Helical minibinder variants against a TfoX C-terminal domain-containing protein

A tryptophan, with several arginines around it, marked the binding site on the target, a TfoX C-terminal domain-containing protein from Betaproteobacteria.

The target sequence, possibly a single domain, was: MTTTTTNTTTTPTPIERTPNIGPTLASELRGVGIDSLEALMRVGFWDAWLQLRRVNPERDGVPACLALAGAVAGVRWNHLPPRVRADIRQRVKAART

The 93-residue minibinder started as: SEDNEEEERIMEMADEAIHAGDDEELKRLMKRIRSIIRELKKELDRLKREEPNMSEEERAKAIKRVYRRLDAYYNLYGSILEARKEIKEKEAQ

The predicted pose of the binder on its target:
Amino acid sequence: MTTTTTNTTTTPTPIERTPNIGPTLASELRGVGIDSLEALMRVGFWDAWLQLRRVNPERDGVPACLALAGAVAGVRWNHLPPRVRADIRQRVKAART
Amino acid sequence: SEDNEEEERIMEMADEAIHAGDDEELKRLMKRIRSIIRELKKELDRLKREEPNMSEEERAKAIKRVYRRLDAYYNLYGSILEARKEIKEKEAQ
Repeated sequence: MTTTTTNTTTTPTPIERTPNIGPTLASELRGVGIDSLEALMRVGFWDAWLQLRRVNPERDGVPACLALAGAVAGVRWNHLPPRVRADIRQRVKAART
Repeated sequence: SEDNEEEERIMEMADEAIHAGDDEELKRLMKRIRSIIRELKKELDRLKREEPNMSEEERAKAIKRVYRRLDAYYNLYGSILEARKEIKEKEAQ
């Protein structure tokens, strides 16, 4: 007999209350169906950045990508490891060309 | 774009100053960011009032671009503020 239910009821963190994410970025994320930190974590920062850029091609800058990566990692962007920040800068610049 | 390049350059300068614990450079960057935000708000006001040489679509795109830039600079400003607090806390030890 097994009645173990390990359900943890968690309310998603609204994307507006996610670190690194300002009101404009939050609105854009909702516009592509990403309305919570948990949703952003499932999509991943890179795919989220690509979705934002597809809707708004001028959303192609490094700061937004670093903000998304920091949010997923739970840290402010400048606390991401230096190698991670450099890789993101390189990926973003390559994707723009 | 030139906008993206400027944002990235300022972010890199901030990152270097934070790593070095250089509070004076961080103050200088905050002043520069405030000036940029001030100019962006002026541009936003102009775009919202009227631009007879722009279609409504062009004007809406320009406004979105300004909001994006404001968002980025506010986030950077906040990151610098937090870093300066951390530096001052270490100096007080």

Binder helices 1 and 3 both touched that tryptophan, target Trp77. Each variant carried substitutions in the incumbent, the best binder design up to that point. All structures and binding effects were computed, and only experiments could confirm them.

1. Glu8Asp shortened a helix 1 acid that lay against target Val62, hydrogen-bonded to its backbone and formed a salt bridge with Arg96. Predicted binding was stronger, and the variant became the incumbent. Asp8 kept those contacts, while binder Asp15, Ile18 and His19 gained contacts with target Arg89, Trp77 and Asn78, respectively, and helix 3 lost some packing. The shorter acid may have drawn helix 1 closer.

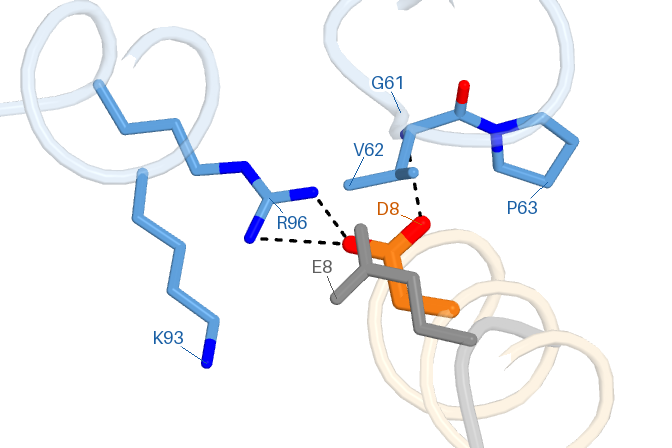
Glu8Asp is shown near target Val62 and Arg96, with the old side chain gray, the new one orange and target residues blue. In every panel, a dashed line is a polar contact in that particular model; some don't hold up in repeat predictions, and the text doesn't count them.

2. Glu82Asn removed the charge from a helix 3 residue resting on target Arg76. The prediction hardly moved, and the incumbent stayed. Asn82 still touched Arg76, and binder Asn75 gained a hydrogen bond to the target's Asn20 backbone, so a neutral polar residue seemed adequate.

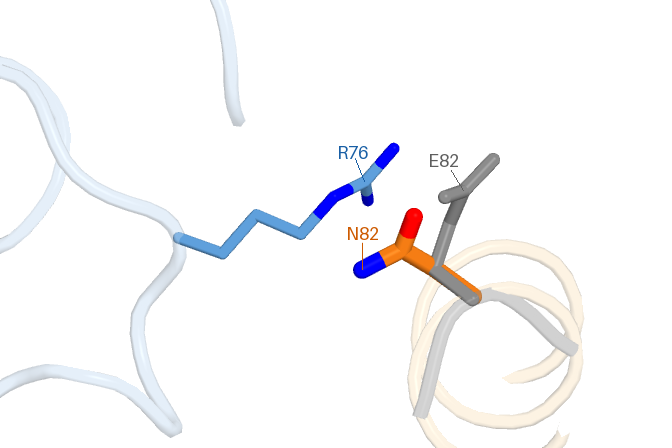
Glu82Asn is shown beside target Arg76.

3. Ser79Trp enlarged a helix 3 residue that touched and hydrogen-bonded to target Trp77. The variant came out far behind in the prediction and was dropped. No reliable bound arrangement emerged; the indole probably needed more room than the serine's site offered.

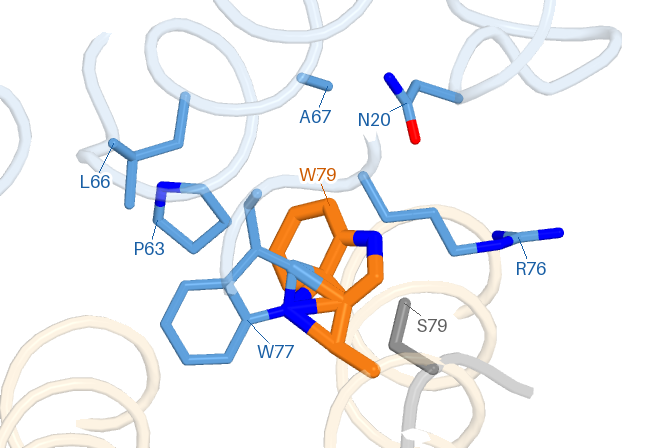
Ser79Trp is shown with target Leu66, Arg76 and Trp77.

4. Glu86Ser replaced a helix 3 acid that formed a salt bridge with target Arg76 and a hydrogen bond with His79. Predicted binding was about the same, so Glu86 remained. Ser86 made no lasting contact, but binder Ser79 and Glu82 picked up hydrogen bonds to those two target residues, and binder Leu76 met target Trp77, perhaps compensating.

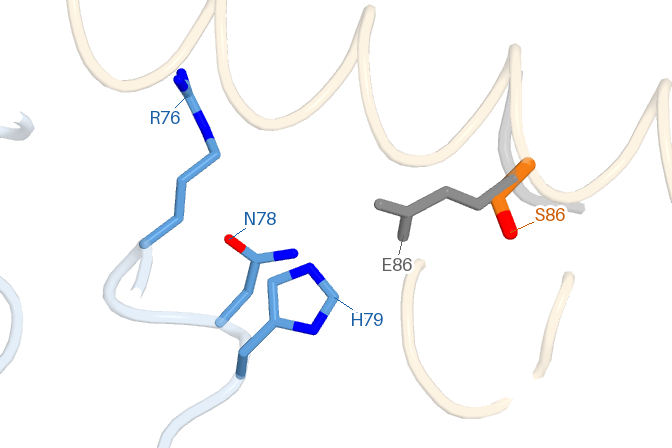
Glu86Ser is shown with target Arg76 and His79.

5. Asp15Leu/Arg65Tyr removed a charge from each contacting helix. Asp15 had lain against target Trp77 and paired with Arg85 and Arg89, while Arg65 had paired with target Glu58. Predicted binding was much weaker, and neither substitution was kept. The binder could not be placed with confidence. Lost salt bridges were a plausible cause, though the two effects could not be separated.

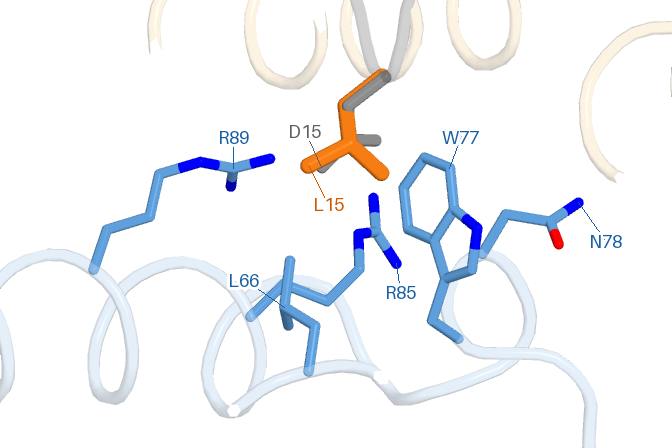
Asp15Leu is overlaid on the earlier design's pose, near target Trp77, Arg85 and Arg89.

6. Met11Ile/Asp15Trp changed the same arginine-paired aspartate and a helix 1 methionine nestled against target Pro63, Leu66 and Trp77. The incumbent stayed far ahead in the prediction. The variant's modelled interface was unreliable. Branched isoleucine may have fitted less well than flexible methionine, tryptophan may have left the arginines without a partner, or both.

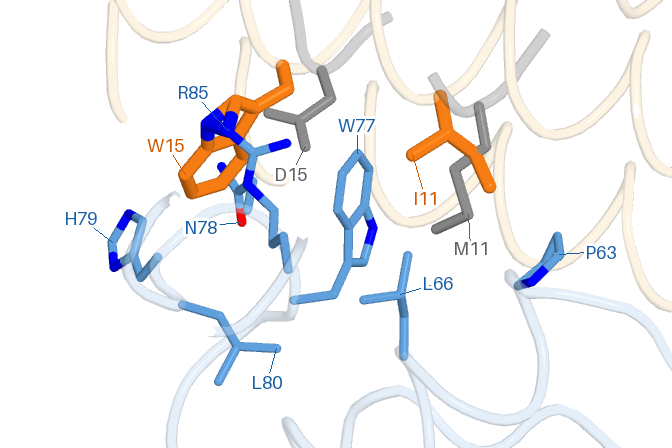
Met11Ile/Asp15Trp is shown with target Pro63, Leu66, Trp77 and Arg85.

7. Asp71Thr/Glu86Asp altered two helix 3 acids. Asp71 had touched target Gly22 and Thr24 and hydrogen-bonded to the backbone of Thr24 and Leu25; Glu86 had engaged target Arg76 and His79. The pair fell far behind in the prediction and was discarded. It gave no trustworthy complex. Since position 86 had tolerated serine, Asp71Thr was the likelier cause.

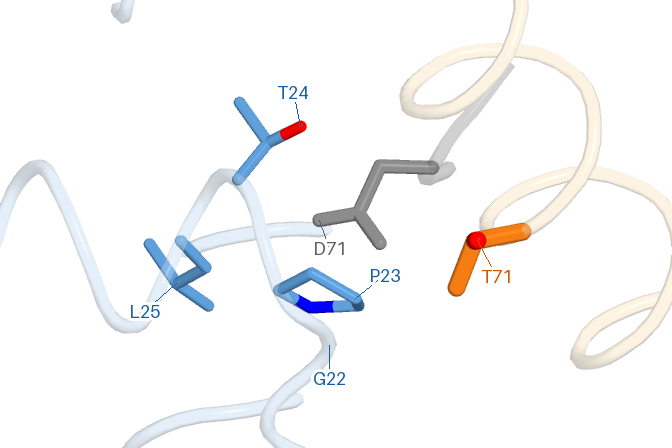
Asp71Thr is shown with target Gly22, Thr24 and Leu25.

8. Glu82Phe put an aromatic ring where glutamate leaned on target Arg76. Predicted binding was far weaker, leaving the incumbent in place. Phe82 still touched Arg76, and binder Asn4 added packing against target Asp60, so the contacts did not explain the drop.

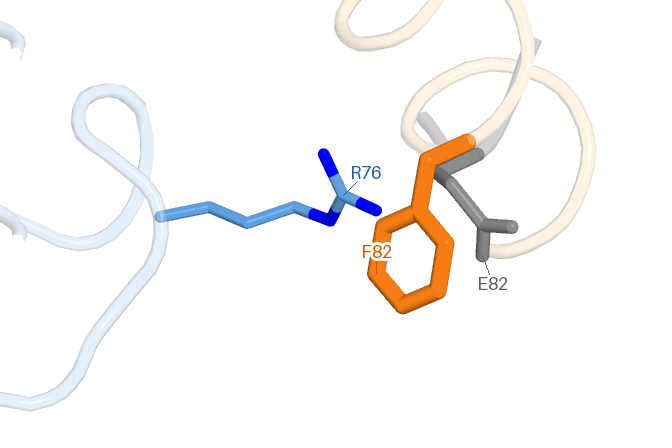
Glu82Phe is shown beside target Arg76.

9. Ser79Leu exchanged the serine hydrogen-bonded to target Trp77 for a hydrophobic residue. This variant came out far behind in the prediction and was set aside. Its placement on the target was uncertain. Leucine and tryptophan both added bulk and removed the hydroxyl, suggesting that small size, the hydrogen bond or both mattered.

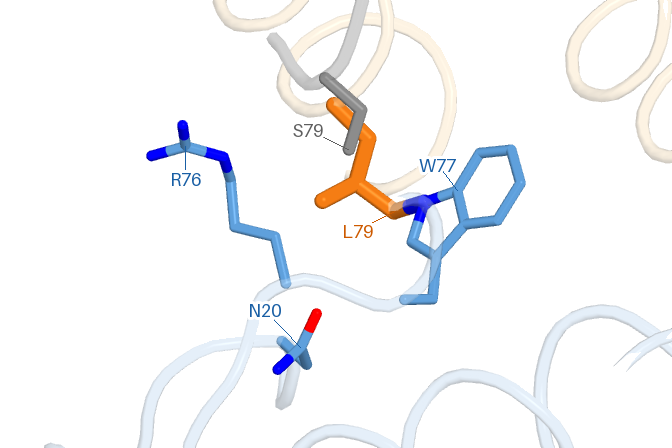
Ser79Leu is shown with target Asn20, Arg76 and Trp77.

10. Asn4Ser trimmed a residue early in helix 1 that hydrogen-bonded to target Asp60 and the Glu58 backbone. It came out ahead in the prediction and was carried forward. Ser4 kept both bonds and packed against Asp60, which also gained a bond from the binder's Ser1 backbone, although binder Asp71 lost its bond to the target's Thr24 backbone. Serine probably let the helix end settle closer to this target loop.

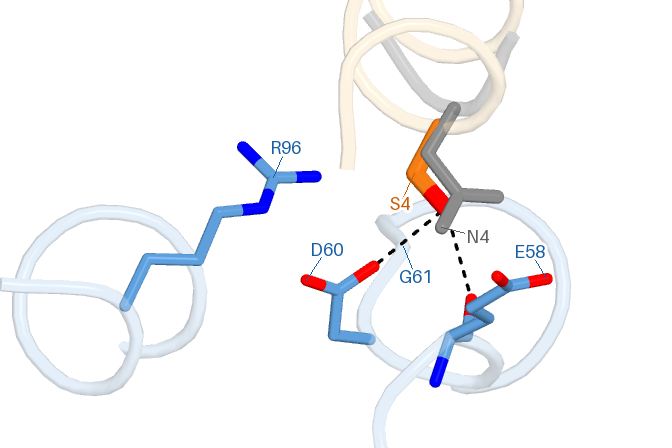
Asn4Ser is shown with target Glu58 and Asp60.

11. Asp8Met replaced the acid that linked the target's Val62 backbone and Arg96. Predicted binding became much weaker, so Asp8 stayed. Met8 still touched Val62 but made neither the hydrogen bond nor the salt bridge. Binder Ser4 and Asp15 also lost contacts, while helix 3 gained some. The carboxylate shared by aspartate and glutamate appeared to be the important feature.

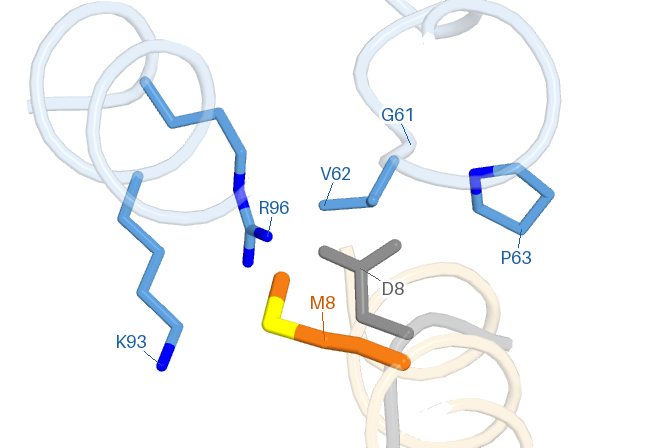
Asp8Met is shown with target Val62 and Arg96.

12. Asp71Thr/Glu86Ala removed two acids: Asp71, which touched target Gly22 and Thr24 and bonded to the Leu25 backbone, and Glu86, the partner of target Arg76 and His79. The prediction put the variant far behind, and it was not kept. No dependable binding geometry was found. The recurrence of Asp71Thr added to the suspicion against it, though it was never tested alone.

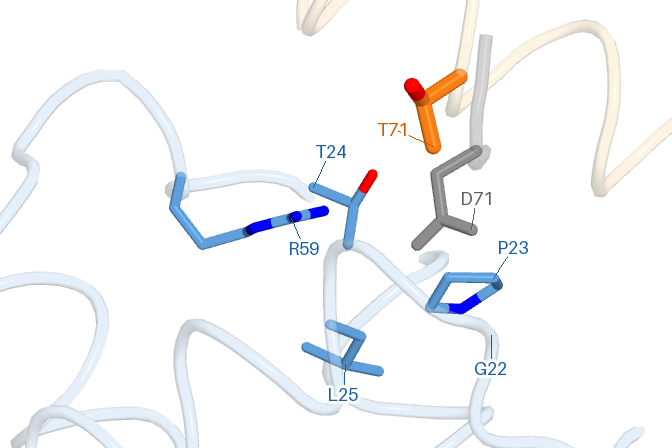
Asp71Thr is shown with target Gly22, Thr24, Leu25 and Arg59.

13. Tyr67Lys changed a helix 3 residue whose backbone hydrogen-bonded to target Thr24. The variant drew level in the prediction, and the incumbent was retained. Lys67 made the same bond, and binder Asp71 regained its bond to the Thr24 backbone. A main-chain contact presumably depended little on the side chain.

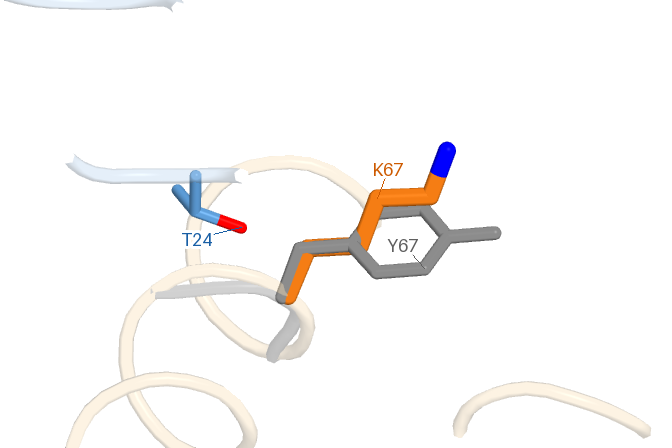
Tyr67Lys is shown beside target Thr24.

14. Asp71Glu/Asn75Gln lengthened two helix 3 side chains while preserving their chemistry. Asp71 had contacted target Gly22, Thr24 and the Leu25 backbone, whereas Asn75 had only grazed target Asn20 and Gly22. Predicted binding was stronger, and both substitutions entered the incumbent. Glu71 packed along target Gly22, Pro23 and Thr24, bonding to the Thr24 side chain and the backbone of Thr24 and Leu25; Gln75 remained marginal. The longer acid may have better reached the free amide groups at the start of that target helix, but neither substitution was isolated.

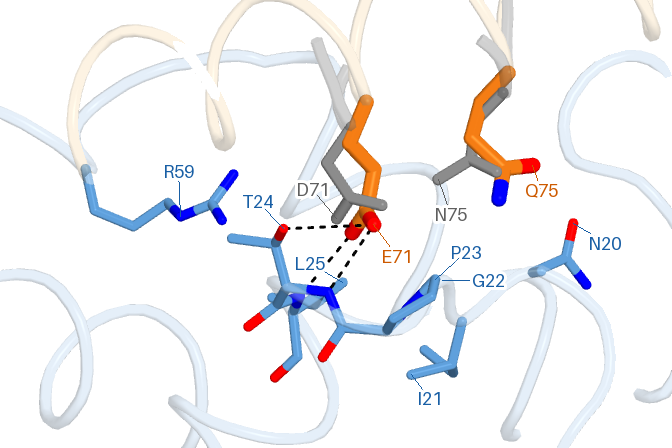
Asp71Glu/Asn75Gln is shown with target Asn20 through Leu25.

15. His19Glu/Gln75Asp introduced acids at the interface's edge, where His19 brushed target Arg85 and Gln75 skimmed target Asn20 through Gly22. Predicted binding was essentially unchanged, and neither was adopted. Glu19 formed a salt bridge with Arg85, while Asp75 had no stable contact. Any gain may have been offset as binder Ser4 lost its bond to target Glu58 and binder Glu82 its salt bridge with target Arg76.

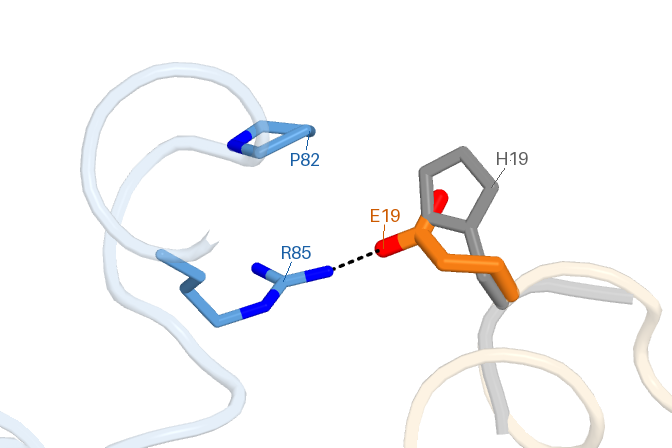
His19Glu is shown with target Pro82 and Arg85.

16. Ser4Gly/Glu71Arg stripped the side chain from a residue bonded to target Glu58 and Asp60, and reversed the charge facing target Thr24 and Leu25. Predicted binding was far weaker, and the incumbent stood. The complex could not be modelled confidently. Arginine probably suited the partially positive start of the target helix poorly, although glycine could also have loosened binder helix 1.

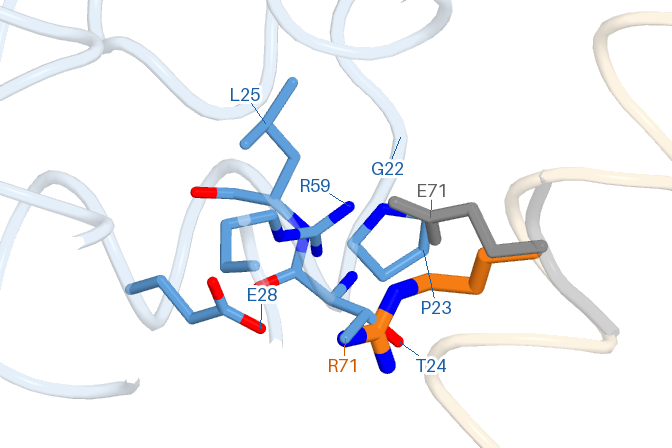
Glu71Arg is overlaid on the earlier design's pose, near target Thr24, Leu25 and Arg59.

The best design was variant 14, which combined Asn4Ser/Glu8Asp/Asp71Glu/Asn75Gln. It came out far ahead of the start in the prediction, with a confidently modelled interface.

Its sequence was: SEDSEEEDRIMEMADEAIHAGDDEELKRLMKRIRSIIRELKKELDRLKREEPNMSEEERAKAIKRVYRRLEAYYQLYGSILEARKEIKEKEAQ

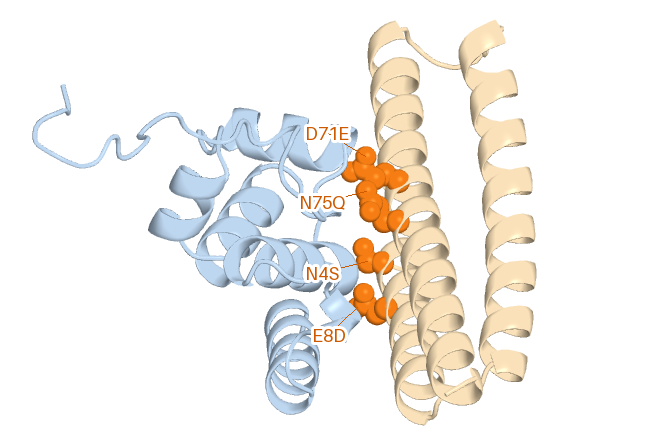
The whole final complex is shown with the target pale blue, the binder pale orange and side chains that differ from the start as orange spheres.

Overall, the predictions favored binder acids facing the backbone where target helices began: aspartate at position 8 for target Val62 and nearby Arg96, and glutamate at 71, introduced alongside Gln75, for target Thr24 and Leu25. They favored small hydrogen-bonding serines at binder positions 4 and 79. Around target Trp77, the preferred design kept hydrophobic Met11 and Ile18, plus Asp15 paired with target Arg85 and Arg89; elsewhere, binder Arg65 paired with target Glu58. None of those four binder residues was varied alone.

Binder positions 67, 82 and 86 each tolerated another polar residue, and adding acids at 19 and 75 together brought no predicted gain. The predictions argued against bulk at 79, phenylalanine at 82, and variants that gave up the acid at 8, 15 or 71.